The target was an XRE family transcriptional regulator, or possibly one domain of it, with the sequence: MNKNKLVSKMKWFGDRNEDLAEAIGISPQRFSAKLNGTGGAEFTMSEIRAIKIRYNLTAEEVDEIFFCE

The starting binder was a nanobody, numbered here sequentially along its chain: QVQLVETGGGLVQAGGSLRLSCAASGSTSSLRTVGWFRQAPGKEREFVATIRWRNGRTYYADSVKGRFTISRDNGKNMVYLQMHSLKPEDTAIYYCAATTTTPTTRNNPEAYWGQGTQVTVSS

In silico complex, binder last:
């Protein structure tokens, strides 16, 4: 997952960690762990889908954020 | 619905300055962010700057940091992009863009775009 690309989307849409965490149904602590990869934490496919819908991400953007680098 | 109208584009020499304005109208009580994107011919639209409506927090693309300043006038629903030290590579159509949402997570944010204003920086 590319943290910088996700954070850039969050800044454009005006979301803090707690805002996006709430939108995808997880605690801010769980969100932070997934964002930073703490303990191997990753977003689930349902969470990725929720982020895609929230930001109206294209397929390329989903790939670049979640499935590259 | 939010309507955005850009003004202030034009031709300027390298090293010069220009100020873009964006007037927001319609359902402006739901504004979350307002910002600027630009698109040069044959290139993808790229982020320039944004300002969060509630607290005035700003973010800039690295390519414009220190040269461009985004500001707002909430009383008039106006957003400004002050551009200094302009370079030929800043030549693009500049779009005002806004996101809207409630503060809750129930509604996904929506994005609205202006028609764009041309900025041309001659060398």
């Amino acid at each position: 997952m590319n943290k910088n690309k996700l954070v850039s989307k969050m800044k454009w849409f005006g979301d803090r960690n707690e805002d996006l965490a709430e939108a995808i149904g997880i605690s801010p602590q769980r969100f932070s762990a997934k964002l930073n990869g703490t303990g191997g934490a990753e977003f689930t496919m349902s969470e990725i889908r929720a982020i895609k819908i929230r930001y109206n991400l294209t397929a390329e953007e989903v790939d670049e954020i979640f499935f590259c680098e | 619905q939010v309507q955005l109208v850009e003004t202030g584009g034009g031709l300027v020499q390298a090293g010069g300055s220009l100020r873009l304005s964006c007037a927001a109208s319609g359902s402006t009580s739901s504004l979350r962010t307002v910002g600027w994107f630009r698109q040069a011919p044959g290139k993808e639209r790229e982020f320039v700057a944004t300002i969060r409506w509630r607290n005035g927090r700003t973010y800039y693309a690295d390519s414009v940091k220190g040269r461009f300043t985004i500001s707002r006038d909430n009383g008039k629903n106006m957003v400004y992009l002050q551009m200094h030290s302009l370079k030929p590579e800043d030549t693009a159509i500049y779009y005002c863009a806004a996101t809207t949402t409630t503060p809750t997570t129930r509604n996904n944010p929506e994005a609205y775009w202006g028609q764009g204003t041309q900025v041309t920086v001659s060398s």

None of the binders was made or assayed, and all structures and binding effects are predictions.

## Round 1: Arg32, Thr50 and Ala98

Mutating the binder's Arg32 to Gln, Thr50 to Ile and Ala98 to Trp was predicted to impair binding relative to the starting design, the first incumbent. The mutations removed a charge from CDR1 and added hydrophobic bulk to CDR2 and CDR3. Neither design could be placed reliably on the target, so contacts offered no explanation.

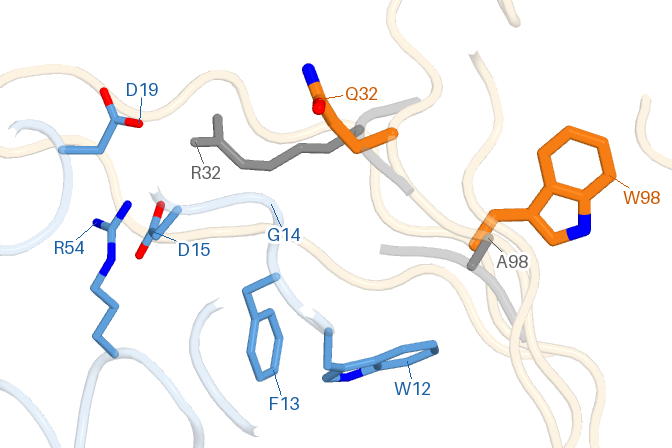
Arg32 to Gln and Ala98 to Trp near target Trp12, Phe13 and Asp15, with old side chains in gray, new ones in orange and target residues in blue. Throughout, dashed lines are the polar contacts of just the one model drawn; the discussion ignores those that don't recur across predictions.

## Round 2: Gly35 and Thr105

A variant with Gly35 to Glu in CDR1 and Thr105 to Ile in CDR3 scored below the incumbent. Glutamate put a charge where there had been no side chain, and isoleucine removed a hydroxyl. The binding mode remained unresolved.

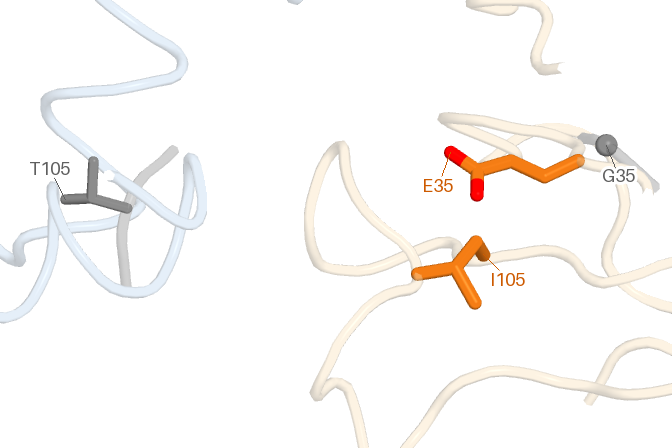
Gly35 to Glu and Thr105 to Ile, with the old binder superposed on the new pose and no target residue near enough to draw.

## Round 3: Asn108 and Pro109

Asn108 to Ile and Pro109 to His left predicted binding essentially unchanged. Exchanging an amide for a hydrocarbon and releasing the proline's backbone constraint did not give CDR3 a defined place on the target.

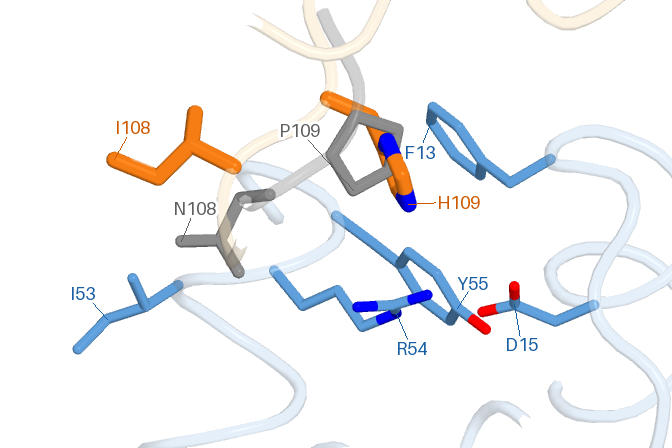
Asn108 to Ile and Pro109 to His near target Phe13, Ile53, Arg54 and Tyr55.

## Round 4: Thr105 and Pro109

Pairing Thr105 to Asn with Pro109 to His gave a variant that scored about level with the incumbent. Both new CDR3 side chains could form hydrogen bonds, but no dependable partners emerged.

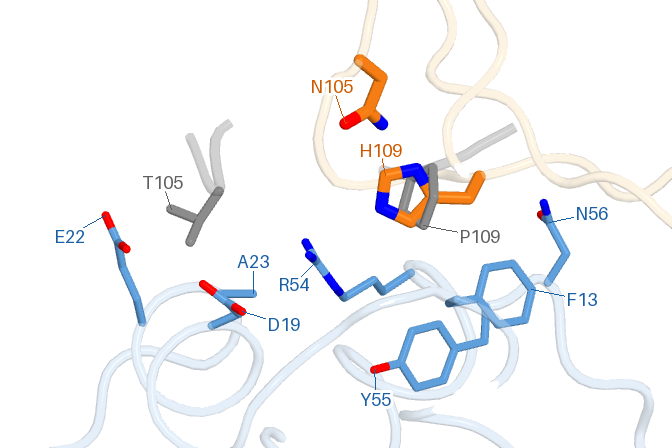
Thr105 to Asn and Pro109 to His near target Phe13, Arg54, Tyr55 and Asn56.

## Round 5: Thr50

Thr50 to Gly made the nanobody less likely to bind, by the model. Threonine's branched side chain favors extended backbone conformations, so its removal may have loosened the start of CDR2, although the uncertain pose could not confirm this.

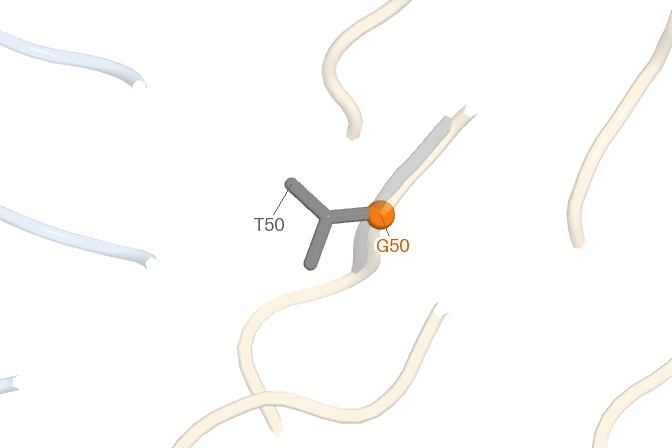
Thr50 to Gly, with the old binder superposed on the new pose and no target residue within drawing range.

## Round 6: Arg32 and Pro109

With Arg32 to Lys and Pro109 to Gln, the modelled interaction got weaker. Lysine preserved the positive charge in CDR1, while glutamine made CDR3 more polar and probably more flexible. No reliable contacts were available to separate their effects.

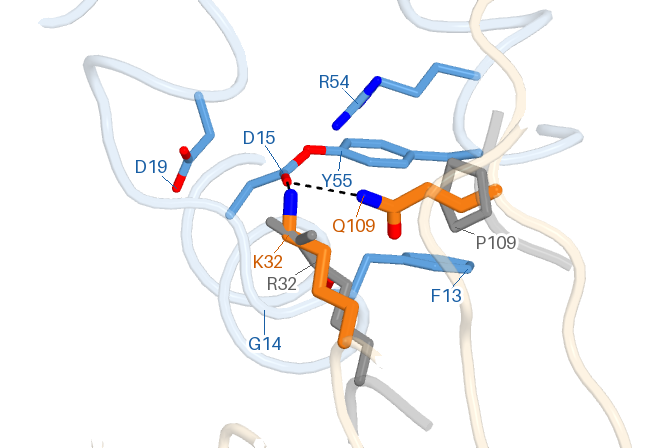
Arg32 to Lys and Pro109 to Gln near target Phe13, Asp15, Asp19 and Arg54.

## Round 7: Thr105, Pro109 and Ala111

Thr105 to Asn, Pro109 to His and Ala111 to Ser together had no appreciable effect on predicted binding. The serine added a further CDR3 hydroxyl to the pair from round 4, and the placement stayed uncertain.

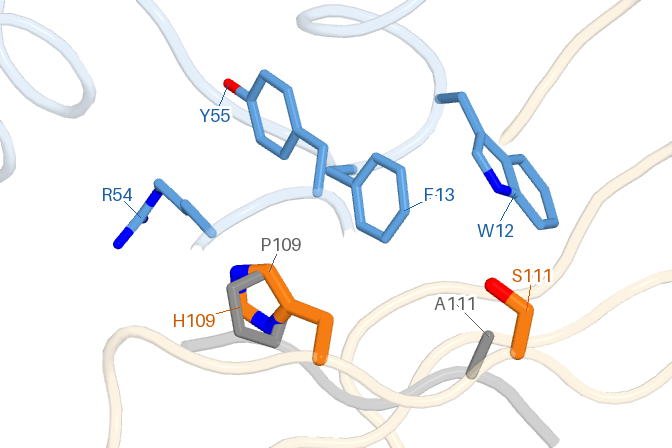
Pro109 to His and Ala111 to Ser near target Trp12, Phe13, Arg54 and Tyr55.

## Round 8: Thr50, Ala97 and Pro109

The combination of Thr50 to Pro, Ala97 to Ile and Pro109 to Ser scored below the incumbent. Proline at position 50 could have distorted the backbone, or isoleucine could have crowded the base of CDR3, but without a settled pose both remained conjecture.

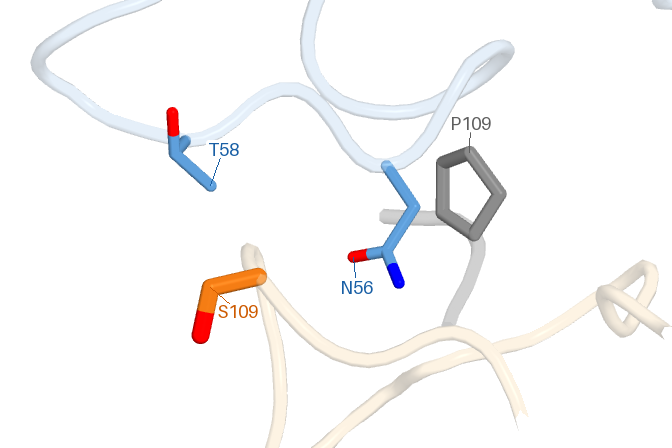
Pro109 to Ser near target Asn56 and Thr58, with the old binder superposed on the new pose.

## Round 9: Arg52, Thr105 and Asn107

After Arg52 to Tyr, Thr105 to Val and Asn107 to Arg, the nanobody was about as likely to bind as before, by the model. In effect a positive charge moved from CDR2 to CDR3, without establishing a credible interface.

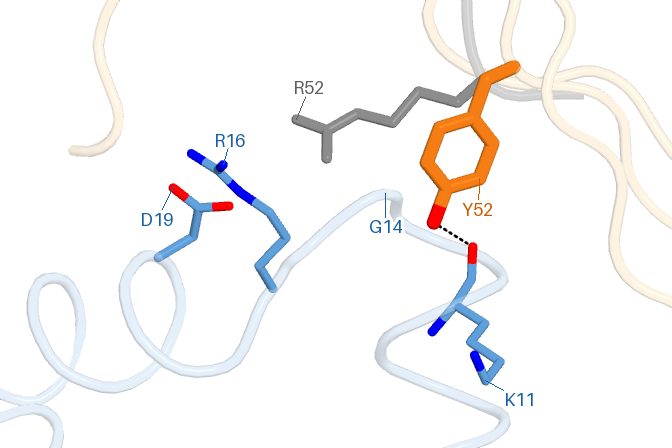
Arg52 to Tyr near target Lys11, Gly14, Arg16 and Asp19.

## Round 10: Thr33

Thr33 to Tyr was predicted to impair binding. The large ring may have been a poor fit at this CDR1 position, though no trustworthy pose showed why. The starting design remained the incumbent.

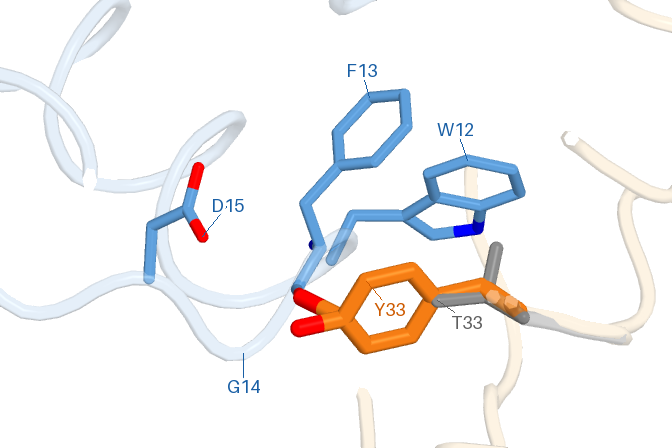
Thr33 to Tyr near target Trp12, Phe13, Gly14 and Asp15, with the old binder superposed on the new pose.

## Round 11: Arg32 and Thr99

With Arg32 to Tyr and Thr99 to Leu, the modelled interaction got much stronger, and this variant became the incumbent. The nanobody now adopted a well-defined pose. Its Leu99, in CDR3, lay against Trp12 and Phe13, neighboring aromatic residues on a target helix, while its Tyr32, in CDR1, only grazed target Phe13 and Gly14.

Leucine is larger than threonine and has no hydroxyl to strip of water, which suits it to covering aromatic rings. The contacts thus suggested Leu99 as the main contributor, but the two mutations were not assessed separately.

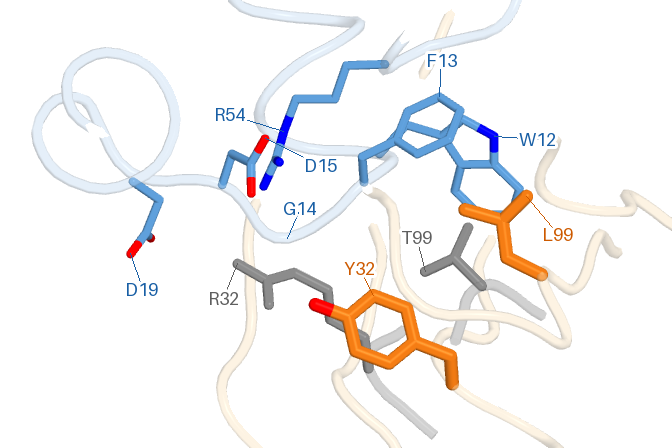
Arg32 to Tyr and Thr99 to Leu near target Trp12, Phe13 and Gly14.

## Round 12: Thr50 and Asn108

Thr50 to Leu with Asn108 to Trp scored far below the incumbent. The binder's Thr50 had rested against target Trp12, and leucine reached Lys11 as well. The binder's Asn108 had just brushed target Asn56, whereas tryptophan packed against both Asn56 and Phe13.

These additions came with a shifted pose. Binder Thr33 gained packing against target Trp12, and binder Arg52 exchanged its hydrogen bond to the target's Gly14 backbone for one to the Lys11 backbone. The nanobody's framework residue Phe47 lost its hold on target Lys11 and Trp12. The larger side chains may therefore have displaced a better overall fit.

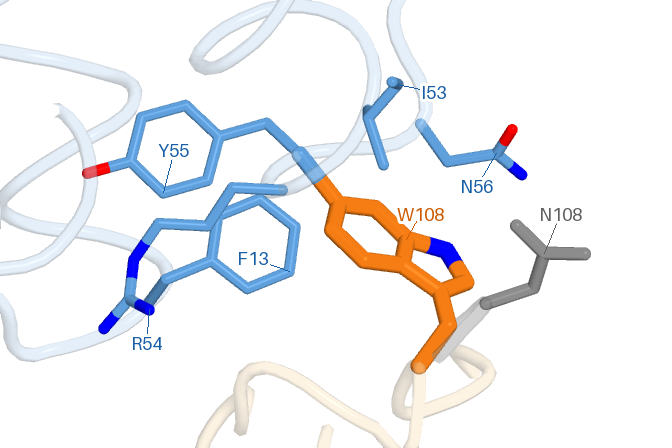
Asn108 to Trp near target Phe13, Ile53 and Asn56.

## Round 13: Gly35, Arg52 and Leu99

Gly35 to Ser, Arg52 to Gly and Leu99 to Ser made the nanobody far less likely to bind, by the model, and the defined pose disappeared. In the incumbent, Gly35 had lightly contacted target Trp12, Arg52 had hydrogen-bonded to the backbone of target Gly14, and Leu99 had covered the aromatic pair. The variant gave up a polar anchor and a hydrophobic contact while adding a side chain beside the tryptophan. Any of these could have contributed.

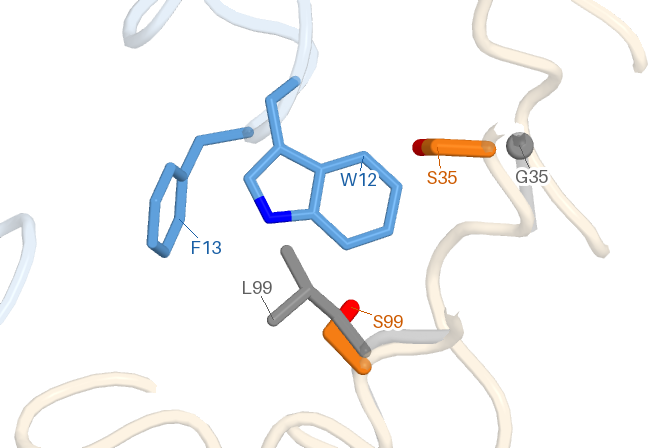
Gly35 to Ser and Leu99 to Ser near target Trp12 and Phe13, with the variant superposed on the earlier design's pose.

## Round 14: Tyr59

Tyr59 to Phe was predicted to improve binding and was carried forward into a new incumbent. This CDR2 tyrosine had packed against target Lys11 and Gly14 and hydrogen-bonded to the Gly14 backbone. Phenylalanine lost the bond but kept the packing and extended it to Asp15 and Arg16 in the target loop.

As the only mutation, it showed that the hydroxyl was dispensable in the model. A hydrogen bond at an interface must repay the cost of shedding water, and here the plain ring plausibly gained more by settling closer to the loop.

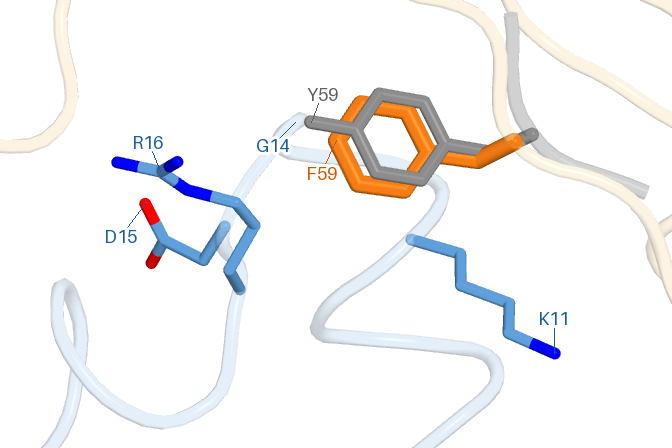
Tyr59 to Phe near target Lys11, Gly14, Asp15 and Arg16.

## Round 15: Tyr32, Gly35 and Thr50

The modelled interaction got much weaker with Tyr32 to Asp, Gly35 to Lys and Thr50 to Lys, and no reliable pose survived. The binder's Tyr32 had skimmed target Phe13, while its Gly35 and Thr50 had bordered target Trp12. Burying charges beside these rings would probably be costly, and two long lysines may also have filled the space the tryptophan needed.

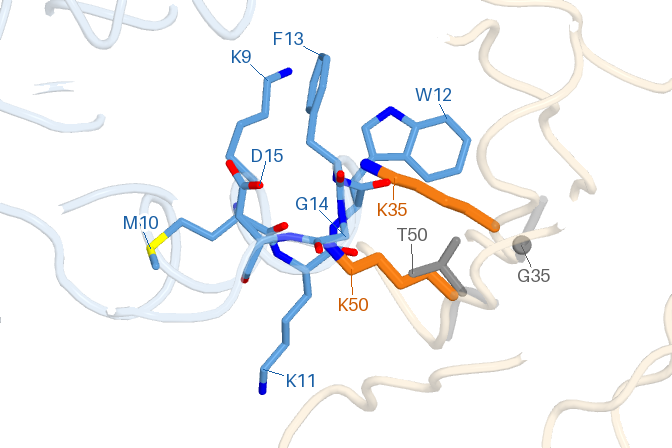
Gly35 to Lys and Thr50 to Lys near target Lys11, Trp12 and Phe13, with the variant superposed on the earlier design's pose.

## Round 16: Tyr32, Arg57 and Ala97

A variant carrying Tyr32 to Asp, Arg57 to Ser and Ala97 to Ser scored below the incumbent. Asp32 lost the tyrosine's marginal contact with target Phe13. In CDR2, Ser57 relieved the arginine's like-charge approach to target Arg16 but also surrendered most of its packing there. Ser97 kept the alanine's contact with target Trp12 and added a hydrogen bond to it.

Elsewhere, binder Asn107 gained contact with target Ile53, while binder Phe59 and Pro103 lost theirs with target Asp15 and Phe13, respectively. Lost packing may have outweighed the polar gains, though no single mutation could be blamed.

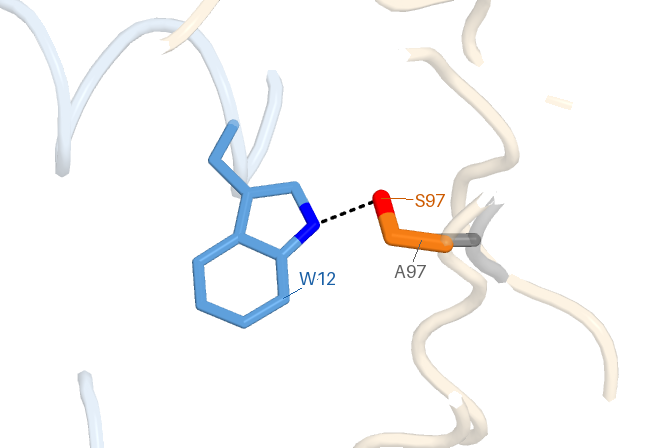
Ala97 to Ser beside target Trp12.

## Round 17: Asn55, Thr100 and Arg106

Asn55 to Asp, Thr100 to Val and Arg106 to Pro made the nanobody more likely to bind, by the model, and all three were retained. None of these positions made persistent contact with the target before or after. Binder Arg52, Phe59 and Pro103 even lost packing against target Gly14, Asp15 and Phe13, respectively, so the contacts did not explain the gain. Proline may have stiffened CDR3, or the reduced positive charge may have suited a site bearing several basic residues.

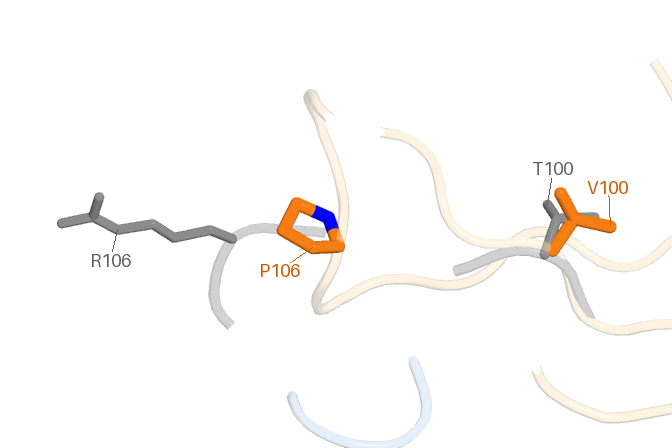
Thr100 to Val and Arg106 to Pro, with the old binder superposed on the new pose and no target residue near enough to draw.

## The resulting design

The round 17 variant was the best overall, scoring far above the starting design with a confidently predicted interface. It carried Arg32 to Tyr, Asn55 to Asp, Tyr59 to Phe, Thr99 to Leu, Thr100 to Val and Arg106 to Pro.

Its sequence was: QVQLVETGGGLVQAGGSLRLSCAASGSTSSLYTVGWFRQAPGKEREFVATIRWRDGRTFYADSVKGRFTISRDNGKNMVYLQMHSLKPEDTAIYYCAALVTTPTTPNNPEAYWGQGTQVTVSS

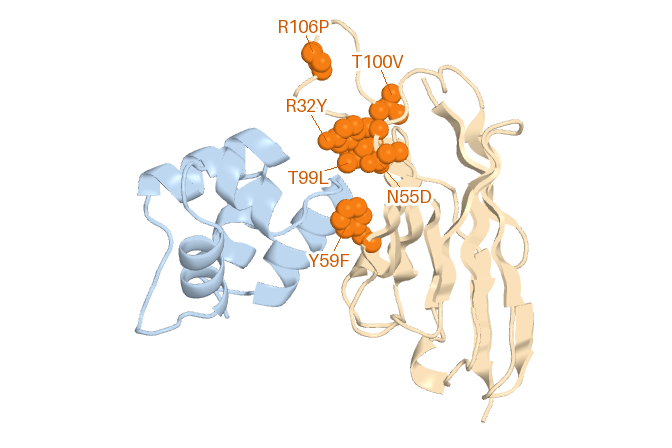
The whole final complex, with the target in pale blue, the binder in pale orange and side chains that differ from the start as orange spheres.

## What the predictions favored

The predictions favored a close, largely nonpolar enclosure for the target's Trp12 and Phe13. Binder Phe37, Phe47, Thr50 and Ala97 surrounded the tryptophan, Pro109 met the phenylalanine, and an aliphatic side chain, Leu99, spanned both. Binder Phe47 also reached target Ser8 and Lys11, while at position 59 a ring without a hydroxyl was preferred against target Lys11, Gly14 and Arg16.

Polar residues completed the site. Binder Thr33 and Arg52 hydrogen-bonded to the target backbone at Trp12 and Gly14, respectively, and the backbone of binder Tyr60 bonded to target Lys11. Two framework acids, Glu44 and Asp62, formed salt bridges with target Lys5 and Lys11. Like charges persisted between binder Glu44, Arg57 and Lys65 and target Glu64, Arg16 and Lys11, respectively, with no evidence that removing them would help.

Every variant that replaced the binder's Gly35, Thr50 or Ala97 scored below its incumbent, although only Thr50 to Gly was assessed alone. On balance, the predictions favored keeping glycine, threonine and alanine at these positions and leucine at 99, and avoiding added bulk or charge around the target's Trp12.